# Fitting an antibody to a molybdopterin synthase sulfur carrier subunit

How does an antibody grip a surface that is partly oily and partly charged? On this molybdopterin synthase sulfur carrier subunit from Chloroflexota, hydrophobic strand residues lie among glutamates, beside an aspartate-rich loop. Covering the oily parts sheds water profitably, but any carboxylate buried along the way needs a new partner.

The target sequence: MAIVFVPYALRKYCEDKNIVEISGKTLGELIDNLESRYPGTKAHLLEEGSIKPGVAAVVNHTTTRKGLLEKIDDDSEIHFINAVSGGSI

The starting antibody Fv: VH: EVQLQQSGPELEKPGASVKISCMASGYTSISKTSNWVKQSNGKSLEWIGNIWLNNGGTRYNQKFKDKATLTVDKSSSTAYMQLKSLTSEDSAVYYCARYERGGGSLIGFDYWGQGTSVTVSS VL: DIVMTQSPATLSVTPGDRVSLSCRASQSLSNGVHWYQQKSHESPRLLIKYNLQTGIPSRFSGSGSGSDFTLSINSVEPEDVGVYYCQNVGELPITFGSGTKLEIK

A model of the two together, with the target as the first chain:
């Protein structure tokens, strides 16, 4: 399973955890599995079936260029950050 | 058995640079994230940063971003850490460390190199 | 950065003693901490990862929640001599405590 670093704004949906382990072969599948495990998380990450404006997904230290199609490995590290301003999600 | 093999000890003058290597050997399911840790003569451990071996992507502890440079040789999966502009404060044992792959590791370092001693003469 | 405060700095015990090592984080850590043992002239060894690691003696256990965590050794053995470190889990940068030295008198 991949390691998801939970941004501060989402921790209340993730039992206040800083890190969670979520399966998925793509970023899109991973976000769907995150929502299944921790309801309410997907709405803060996606808008109209794509990553929200102002959110950046970082997969293995690289901001994703493929968006939800980005490939995820079993030891992948996933971060969601504010792409525009200093606020976290 | 998994082993992380580090390059040997370094003795350098102030202002020089040093490059430390770390390579995994043995059968293992280890992470592709190579971490680096500094231990200064019986002081607490300090995380320097990590590098994803497949793409060379790096993350640094802000304290070390102007001191350390992490690189990878993708063909051998060997991680490197370069320390530049050496001072006596850089004298330490440096470890590479990795967690178990596919795991409930939660960033726990299951595997450590033997350490590389760097001594900077005054 | 999360500051990890360990106490005591040194703990002198007799074999068979039950001991507790304290680790306090500067903020709540819902994922807990990891514990490492470092024996003289050796690399650190992951002792406890959130749950008990396979292949470590059962006399070692980790407990705690929020910002306060404890490593317990229910009957200290001479081979347990070394320094014990805690590590934050889930926050960056990764930070370690200053260590507790366990020694046998």

Every structure here is predicted, and each mutation's effect is inferred from the modelled interface, not measured. H: and L: mark the antibody's heavy and light chains, unprefixed residues are the target's, and numbering is sequential along each chain.

At the start, H:Tyr99, H:Leu106, H:Ile107 and L:Leu92 together cover Ile3, Phe5 and Ile19. Salt bridges join H:Arg59 to Glu77, H:Arg101 to Asp75 and L:Glu91 to Arg11. Each variant is built on the baseline, the best design so far.

## H:T33N

H:Thr33, in CDR-H1, only grazes Glu77 on a target strand. Which way does predicted affinity move with asparagine here?

Upward, and this variant becomes the baseline. H:Asn33 hydrogen-bonds to Glu77, probably because its amide reaches farther than threonine's hydroxyl. H:Arg59 gives up its salt bridge to Glu77, while H:Lys32 gains one to Asp75 and H:Trp52 adds contact with Ser76 and a hydrogen bond to His61.

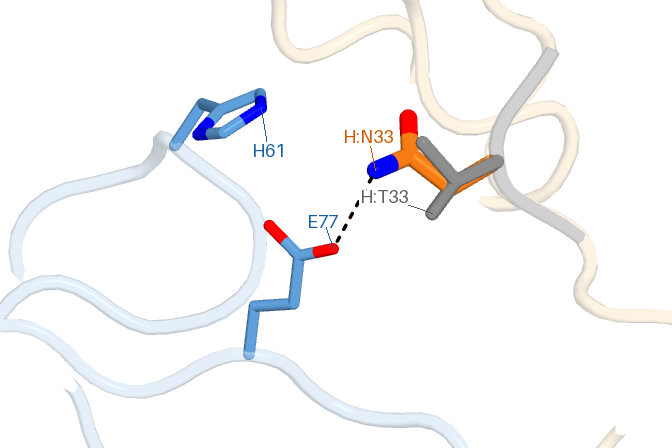
H:T33N near His61 and Glu77, with the old side chain gray, the new one orange and target residues blue. These views use one predicted model apiece and draw its polar contacts as dashes; only those that persist from model to model count as bonds in the text.

## H:W52Y and H:S105P

H:Trp52 in CDR-H2 lies against Asn60, His61, Asp75, Ser76 and Glu77. The backbone of H:Ser105 in CDR-H3 hydrogen-bonds to Glu21. With tyrosine and proline in their places, would the modelled grip be firmer?

No, less firm. Tyrosine hydrogen-bonds to Asp73 and Asp75 but covers less surface, and H:Asn33 switches its hydrogen bond from Glu77 to His61. Proline, having no backbone NH, loses the bond to Glu21. Either mutation could be responsible.

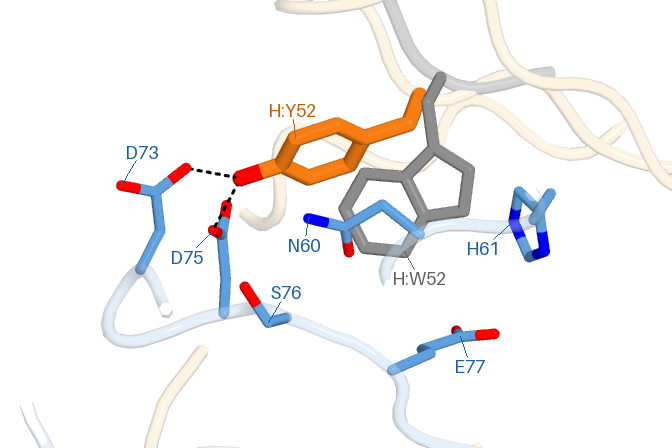
H:W52Y beside Asn60, His61, Asp73, Asp75, Ser76 and Glu77.

## L:L92K

L:Leu92 in CDR-L3 rests against Phe5. What is lysine likely to do to predicted binding?

Diminish it greatly. The model no longer places the antibody with confidence. Trading a hydrophobic contact for a charge may be costly, though there is no reliable structure to confirm that.

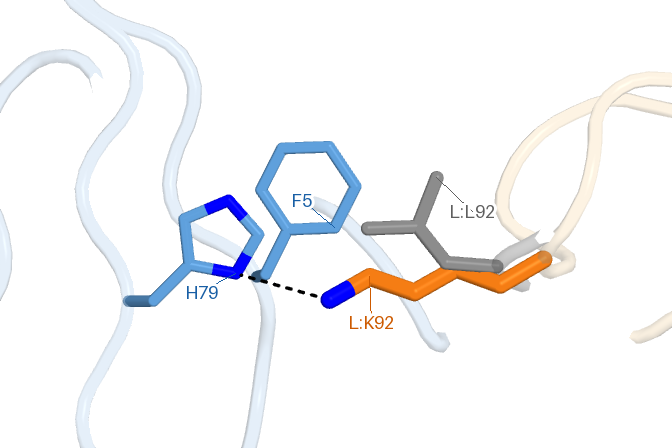
L:L92K with Phe5 and His79.

## L:P93L

The neighboring L:Pro93 makes no lasting contact with the target. Is a leucine version predicted to be the better binder?

No, a far poorer one. Leucine makes no lasting contact either, and L:Glu91 loses its packing against Asn18. The contacts explain little, but proline may hold CDR-L3 in shape.

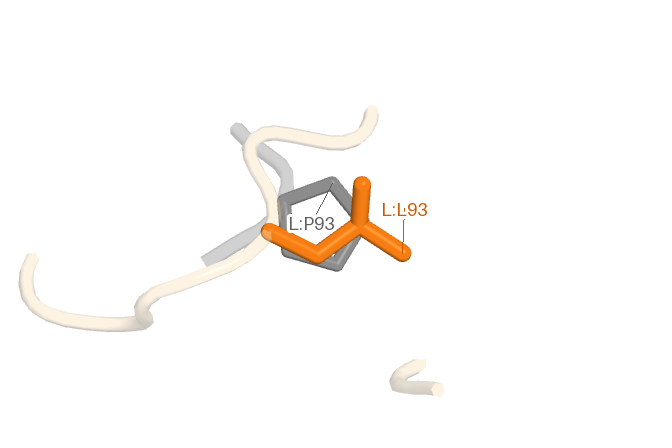
L:P93L, with no target residue close enough to be drawn.

## H:R59T and L:G90F

H:Arg59 in CDR-H2 now leans on His61, and L:Gly90 in CDR-L3 brushes Phe5, Asn18 and Ile19. Where does predicted affinity go with threonine and phenylalanine, respectively?

Steeply downward, with no dependable docking. A ring may not fit where glycine sat so near the target, but shortening the arginine could also matter.

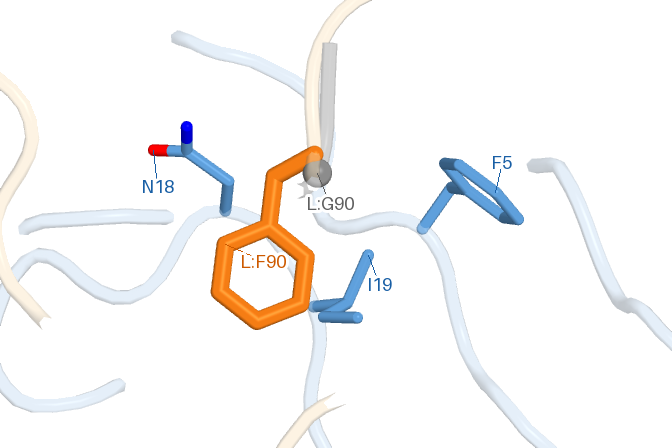
L:G90F laid onto the earlier design's pose, with Phe5, Asn18 and Ile19.

## H:K32Q and L:L29V

H:Lys32 in CDR-H1 forms salt bridges with Asp73 and Asp75, and its backbone also bonds to Asp75. L:Leu29 in CDR-L1 just reaches Asn18. Would glutamine and valine give a firmer predicted hold?

No, a much weaker one, and the binding position becomes uncertain. Removing a positive charge from the acidic loop is a plausible cause, although valine might also disturb CDR-L1.

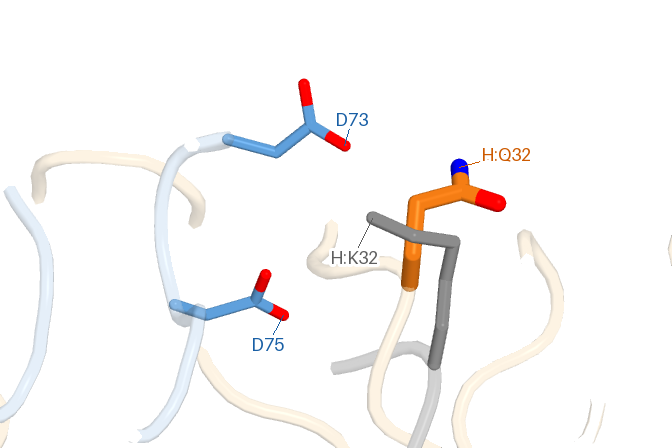
H:K32Q facing Asp73 and Asp75.

## H:R59Y and L:N31Y

H:Arg59 contacts His61, while L:Asn31 in CDR-L1 touches Lys17 and hydrogen-bonds to the backbone of Asn18 and Ile19. What should tyrosine at both positions do to modelled binding?

Weaken it sharply. No trustworthy complex emerges. A small amide suits exposed backbone, and a bulky ring probably cannot copy its bonds, but the arginine's loss is again a possible contributor.

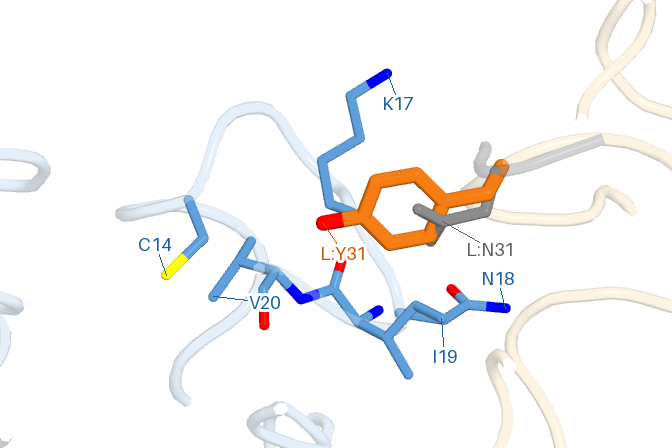
L:N31Y laid onto the earlier design's pose, with Cys14, Lys17, Asn18, Ile19 and Val20.

## H:N33L and H:G102H

H:Asn33 hydrogen-bonds to Glu77, and H:Gly102 in CDR-H3 skims Met1, Glu21 and Asp74. Do leucine and histidine make a better predicted binder?

No, a much poorer one, which the model cannot dock convincingly. Leucine is about asparagine's size but offers a carboxylate no hydrogen bond. Histidine may also crowd the loop.

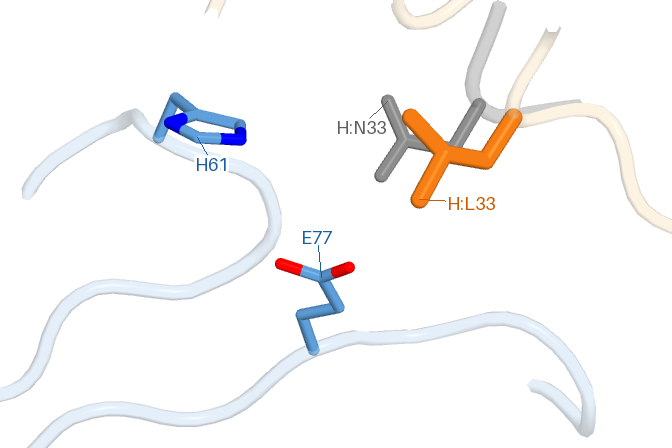
H:N33L near His61 and Glu77.

## H:G103D and H:G104I

In CDR-H3, H:Gly103 lightly touches Glu21, and the backbone of H:Gly104 hydrogen-bonds to it. How does computed affinity shift with aspartate and isoleucine?

Far downward, leaving the pose unresolved. Aspartate could repel Glu21, and branched isoleucine could forbid a backbone shape that glycine allows.

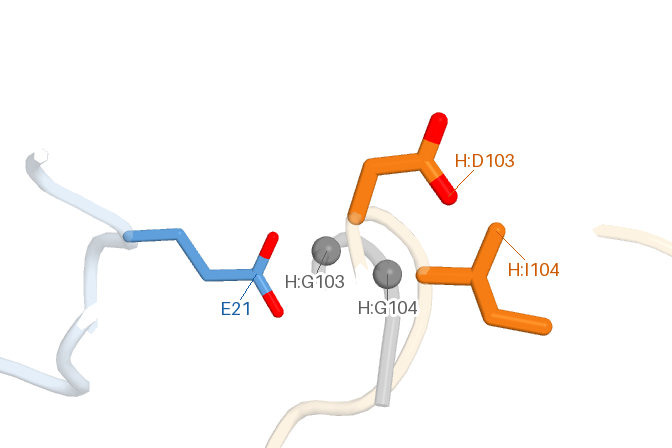
H:G104I and H:G103D beside Glu21.

## H:G102S and H:G104S

H:Gly102 makes only glancing contacts, and H:Gly104 bonds to Glu21. With serine at both, would the antibody be expected to hold on more firmly?

No, less firmly. H:Ser102 has no stable contact, and H:Ser104 loses the bond to Glu21. The salt bridges from H:Lys32 to Asp75 and H:Arg101 to Asp74 also go. Even small side chains seem to alter how this loop sits.

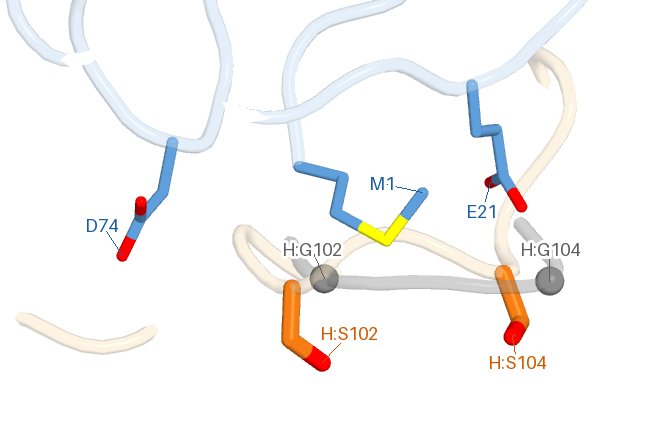
H:G104S and H:G102S with Met1, Glu21 and Asp74.

## H:W52Y and L:L92K

H:Trp52 spans the Asn60 and Asp75 loops, and L:Leu92 meets Phe5. What is the likely effect on predicted binding of combining tyrosine and lysine?

Next to none, and the baseline stays. Tyrosine again bonds to Asp73 and Asp75, H:Asn33 turns from Glu77 to His61, and lysine finds no steady partner. Since L:L92K alone fared so badly, the effects evidently do not simply add. Tyrosine's bonds may compensate here, but the contacts do not settle it.

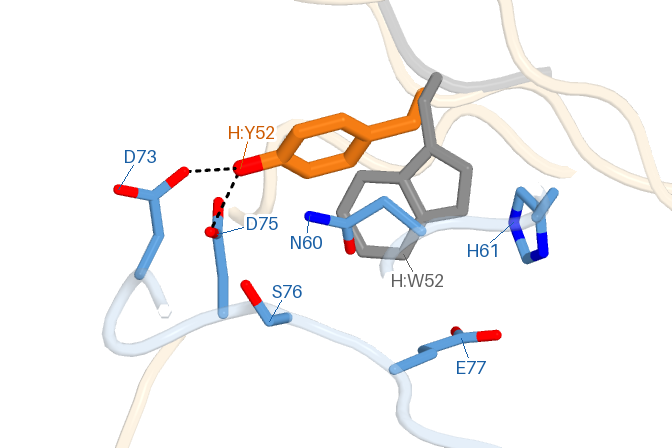
H:W52Y, from the variant with L:L92K, among Asn60, His61, Asp73, Asp75, Ser76 and Glu77.

## H:W52Y and H:I107F

Now the same tryptophan mutation accompanies phenylalanine at H:Ile107, the CDR-H3 residue covering Ile3 and Phe5. Is this predicted to outperform the baseline?

No, it falls far short. Tyrosine makes its aspartate bonds, and phenylalanine touches Phe5, Ile19 and Glu77 but leaves Ile3. H:Asn33 and H:Asn50 gain hydrogen bonds to His61 and Glu77, respectively. The ring may fit the hydrophobic patch poorly, though it is never tested alone.

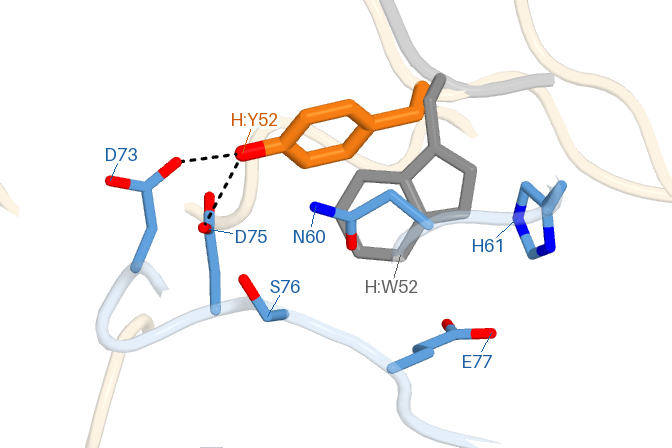
H:W52Y, from the variant with H:I107F, with Asn60, His61, Asp73, Asp75, Ser76 and Glu77.

## L:L92F

Return to L:Leu92 and its contact with Phe5. In which direction does phenylalanine move predicted affinity?

Well downward. The ring keeps Phe5 and adds His79, yet H:Arg101 loses its salt bridge to Asp74. The extra bulk may shift the antibody without a polar bond to repay the cost.

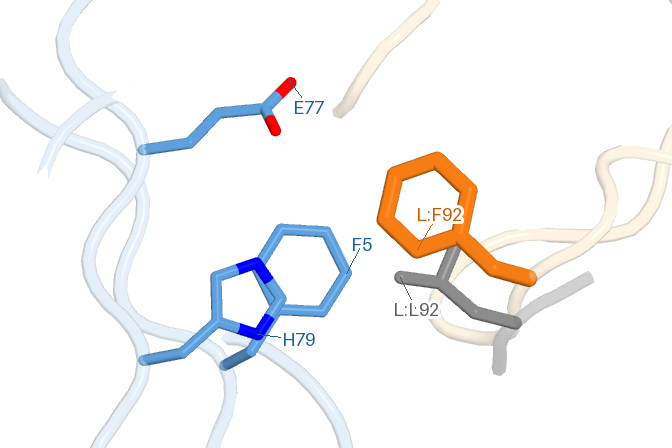
L:L92F near Phe5, Glu77 and His79.

## H:S31N and H:L106Y

H:Ser31 in CDR-H1 grazes Asp75, and H:Leu106 in CDR-H3 lies across Ile19 and Glu21. Would asparagine and tyrosine tighten the modelled hold?

No, they loosen it greatly. Asparagine makes no persistent contact, and tyrosine retains only Ile19. The backbone bonds from H:Lys32 to Asp75 and H:Gly104 to Glu21 disappear, as does the bridge from H:Arg101 to Asp74. Both loops appear displaced.

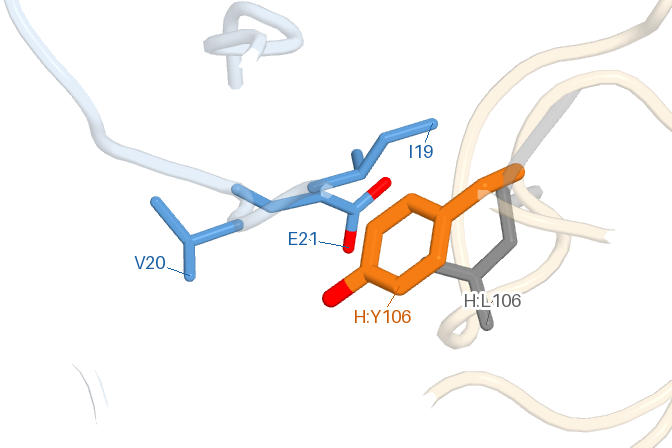
H:L106Y with Ile19, Val20 and Glu21.

## H:S31N

Take the serine mutation by itself, at that light contact with Asp75. What is it likely to do to predicted binding?

Reduce it severely, to the point that no pose is convincing. Perhaps only a small residue fits beside H:Lys32. Because this mutation suffices for a large loss, the previous result cannot be pinned on H:L106Y.

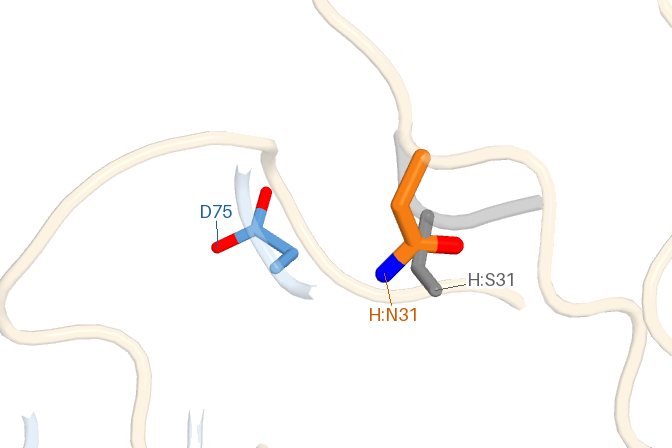
H:S31N next to Asp75.

## H:S105T and L:L92Y

H:Ser105 bonds to Glu21 through its backbone, and L:Leu92 touches Phe5. Are threonine and tyrosine predicted to make a better binder?

Yes, and both pass into the new baseline. Tyrosine contacts Phe5, His61 and His79 and hydrogen-bonds to Glu77. Threonine only brushes Ile3 and Glu21, and L:Glu91 loses its packing against Asn18. The contrast with phenylalanine suggests that the hydroxyl makes a ring worthwhile here, but threonine's share cannot be separated.

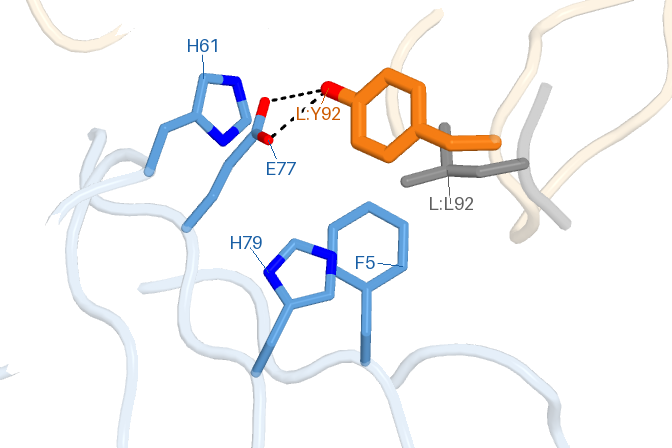
L:L92Y among Phe5, His61, Glu77 and His79.

## H:K32Y

In this baseline, H:Lys32 holds Asp75 by a salt bridge and a backbone hydrogen bond. Which way does tyrosine send predicted affinity?

Sharply downward. Tyrosine keeps no regular contact, and the bridge from L:Glu91 to Arg11 is lost too. Together with the glutamine variant, this suggests that the acidic loop needs a positive partner.

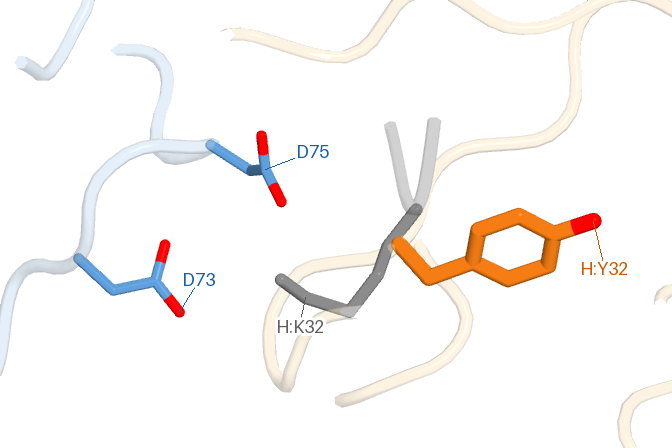
H:K32Y near Asp73 and Asp75.

## H:W52Y and L:Y92F

H:Trp52 still makes its broad contact, and L:Tyr92 bonds to Glu77 while touching Phe5, His61 and His79. Would tyrosine at the first and phenylalanine at the second hold more firmly in the model?

No, far less firmly. H:Tyr52 bonds to Asp73 and Asp75 but otherwise rests only on Asn60, and L:Phe92 keeps only Phe5. This fits a role for the hydroxyl of L:Tyr92, although the tryptophan is lost at the same time.

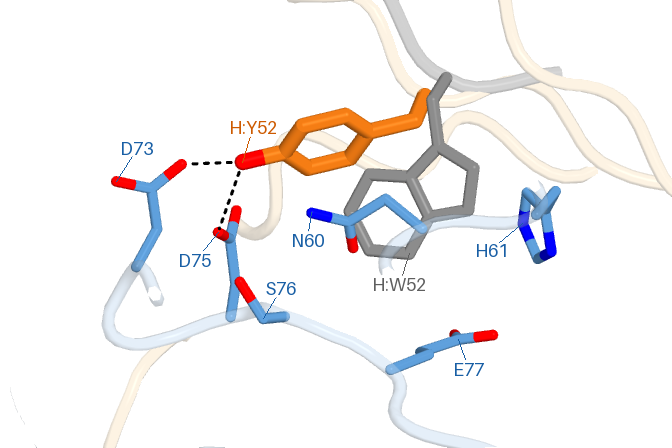
H:W52Y, from the variant with L:Y92F, beside Asn60, His61, Asp73, Asp75, Ser76 and Glu77.

## The resulting antibody

The best design carries H:T33N, H:S105T and L:L92Y. It is predicted to bind far better than the start, with moderate confidence in the modelled interface.

Its sequence: VH: EVQLQQSGPELEKPGASVKISCMASGYTSISKNSNWVKQSNGKSLEWIGNIWLNNGGTRYNQKFKDKATLTVDKSSSTAYMQLKSLTSEDSAVYYCARYERGGGTLIGFDYWGQGTSVTVSS VL: DIVMTQSPATLSVTPGDRVSLSCRASQSLSNGVHWYQQKSHESPRLLIKYNLQTGIPSRFSGSGSGSDFTLSINSVEPEDVGVYYCQNVGEYPITFGSGTKLEIK

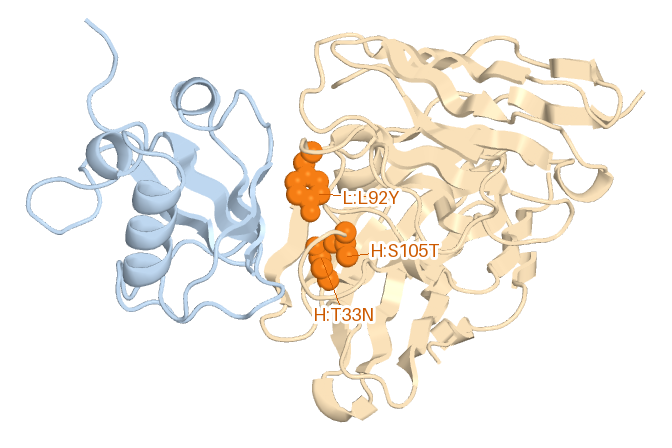
The final complex, with the target pale blue, the antibody pale orange and side chains that differ from the start as orange spheres.

## What does this target want?

The predictions favor hydrophobic cover for Ile3, Phe5 and Ile19, supplied by H:Tyr99, H:Leu106, H:Ile107 and L:Tyr92, with neutral hydrogen-bond donors for Glu77: H:Asn33 and those same tyrosines. The aspartate loop is best met by positive side chains at H:Lys32 and H:Arg101, with the broad ring of H:Trp52 reaching across to Asn60 and His61. At the other edge, the best design keeps the amide of L:Asn31 against the target's backbone and L:Glu91 paired with Arg11.

The predictions also favor keeping H:Ser31, L:Pro93 and the glycines of CDR-H3 and CDR-L3, although the glycines are only changed in pairs of mutations. They argue against removing the charge of H:Lys32, adding bulk where loops approach the target closely, and replacing L:Tyr92 with a ring that offers Glu77 no hydrogen bond.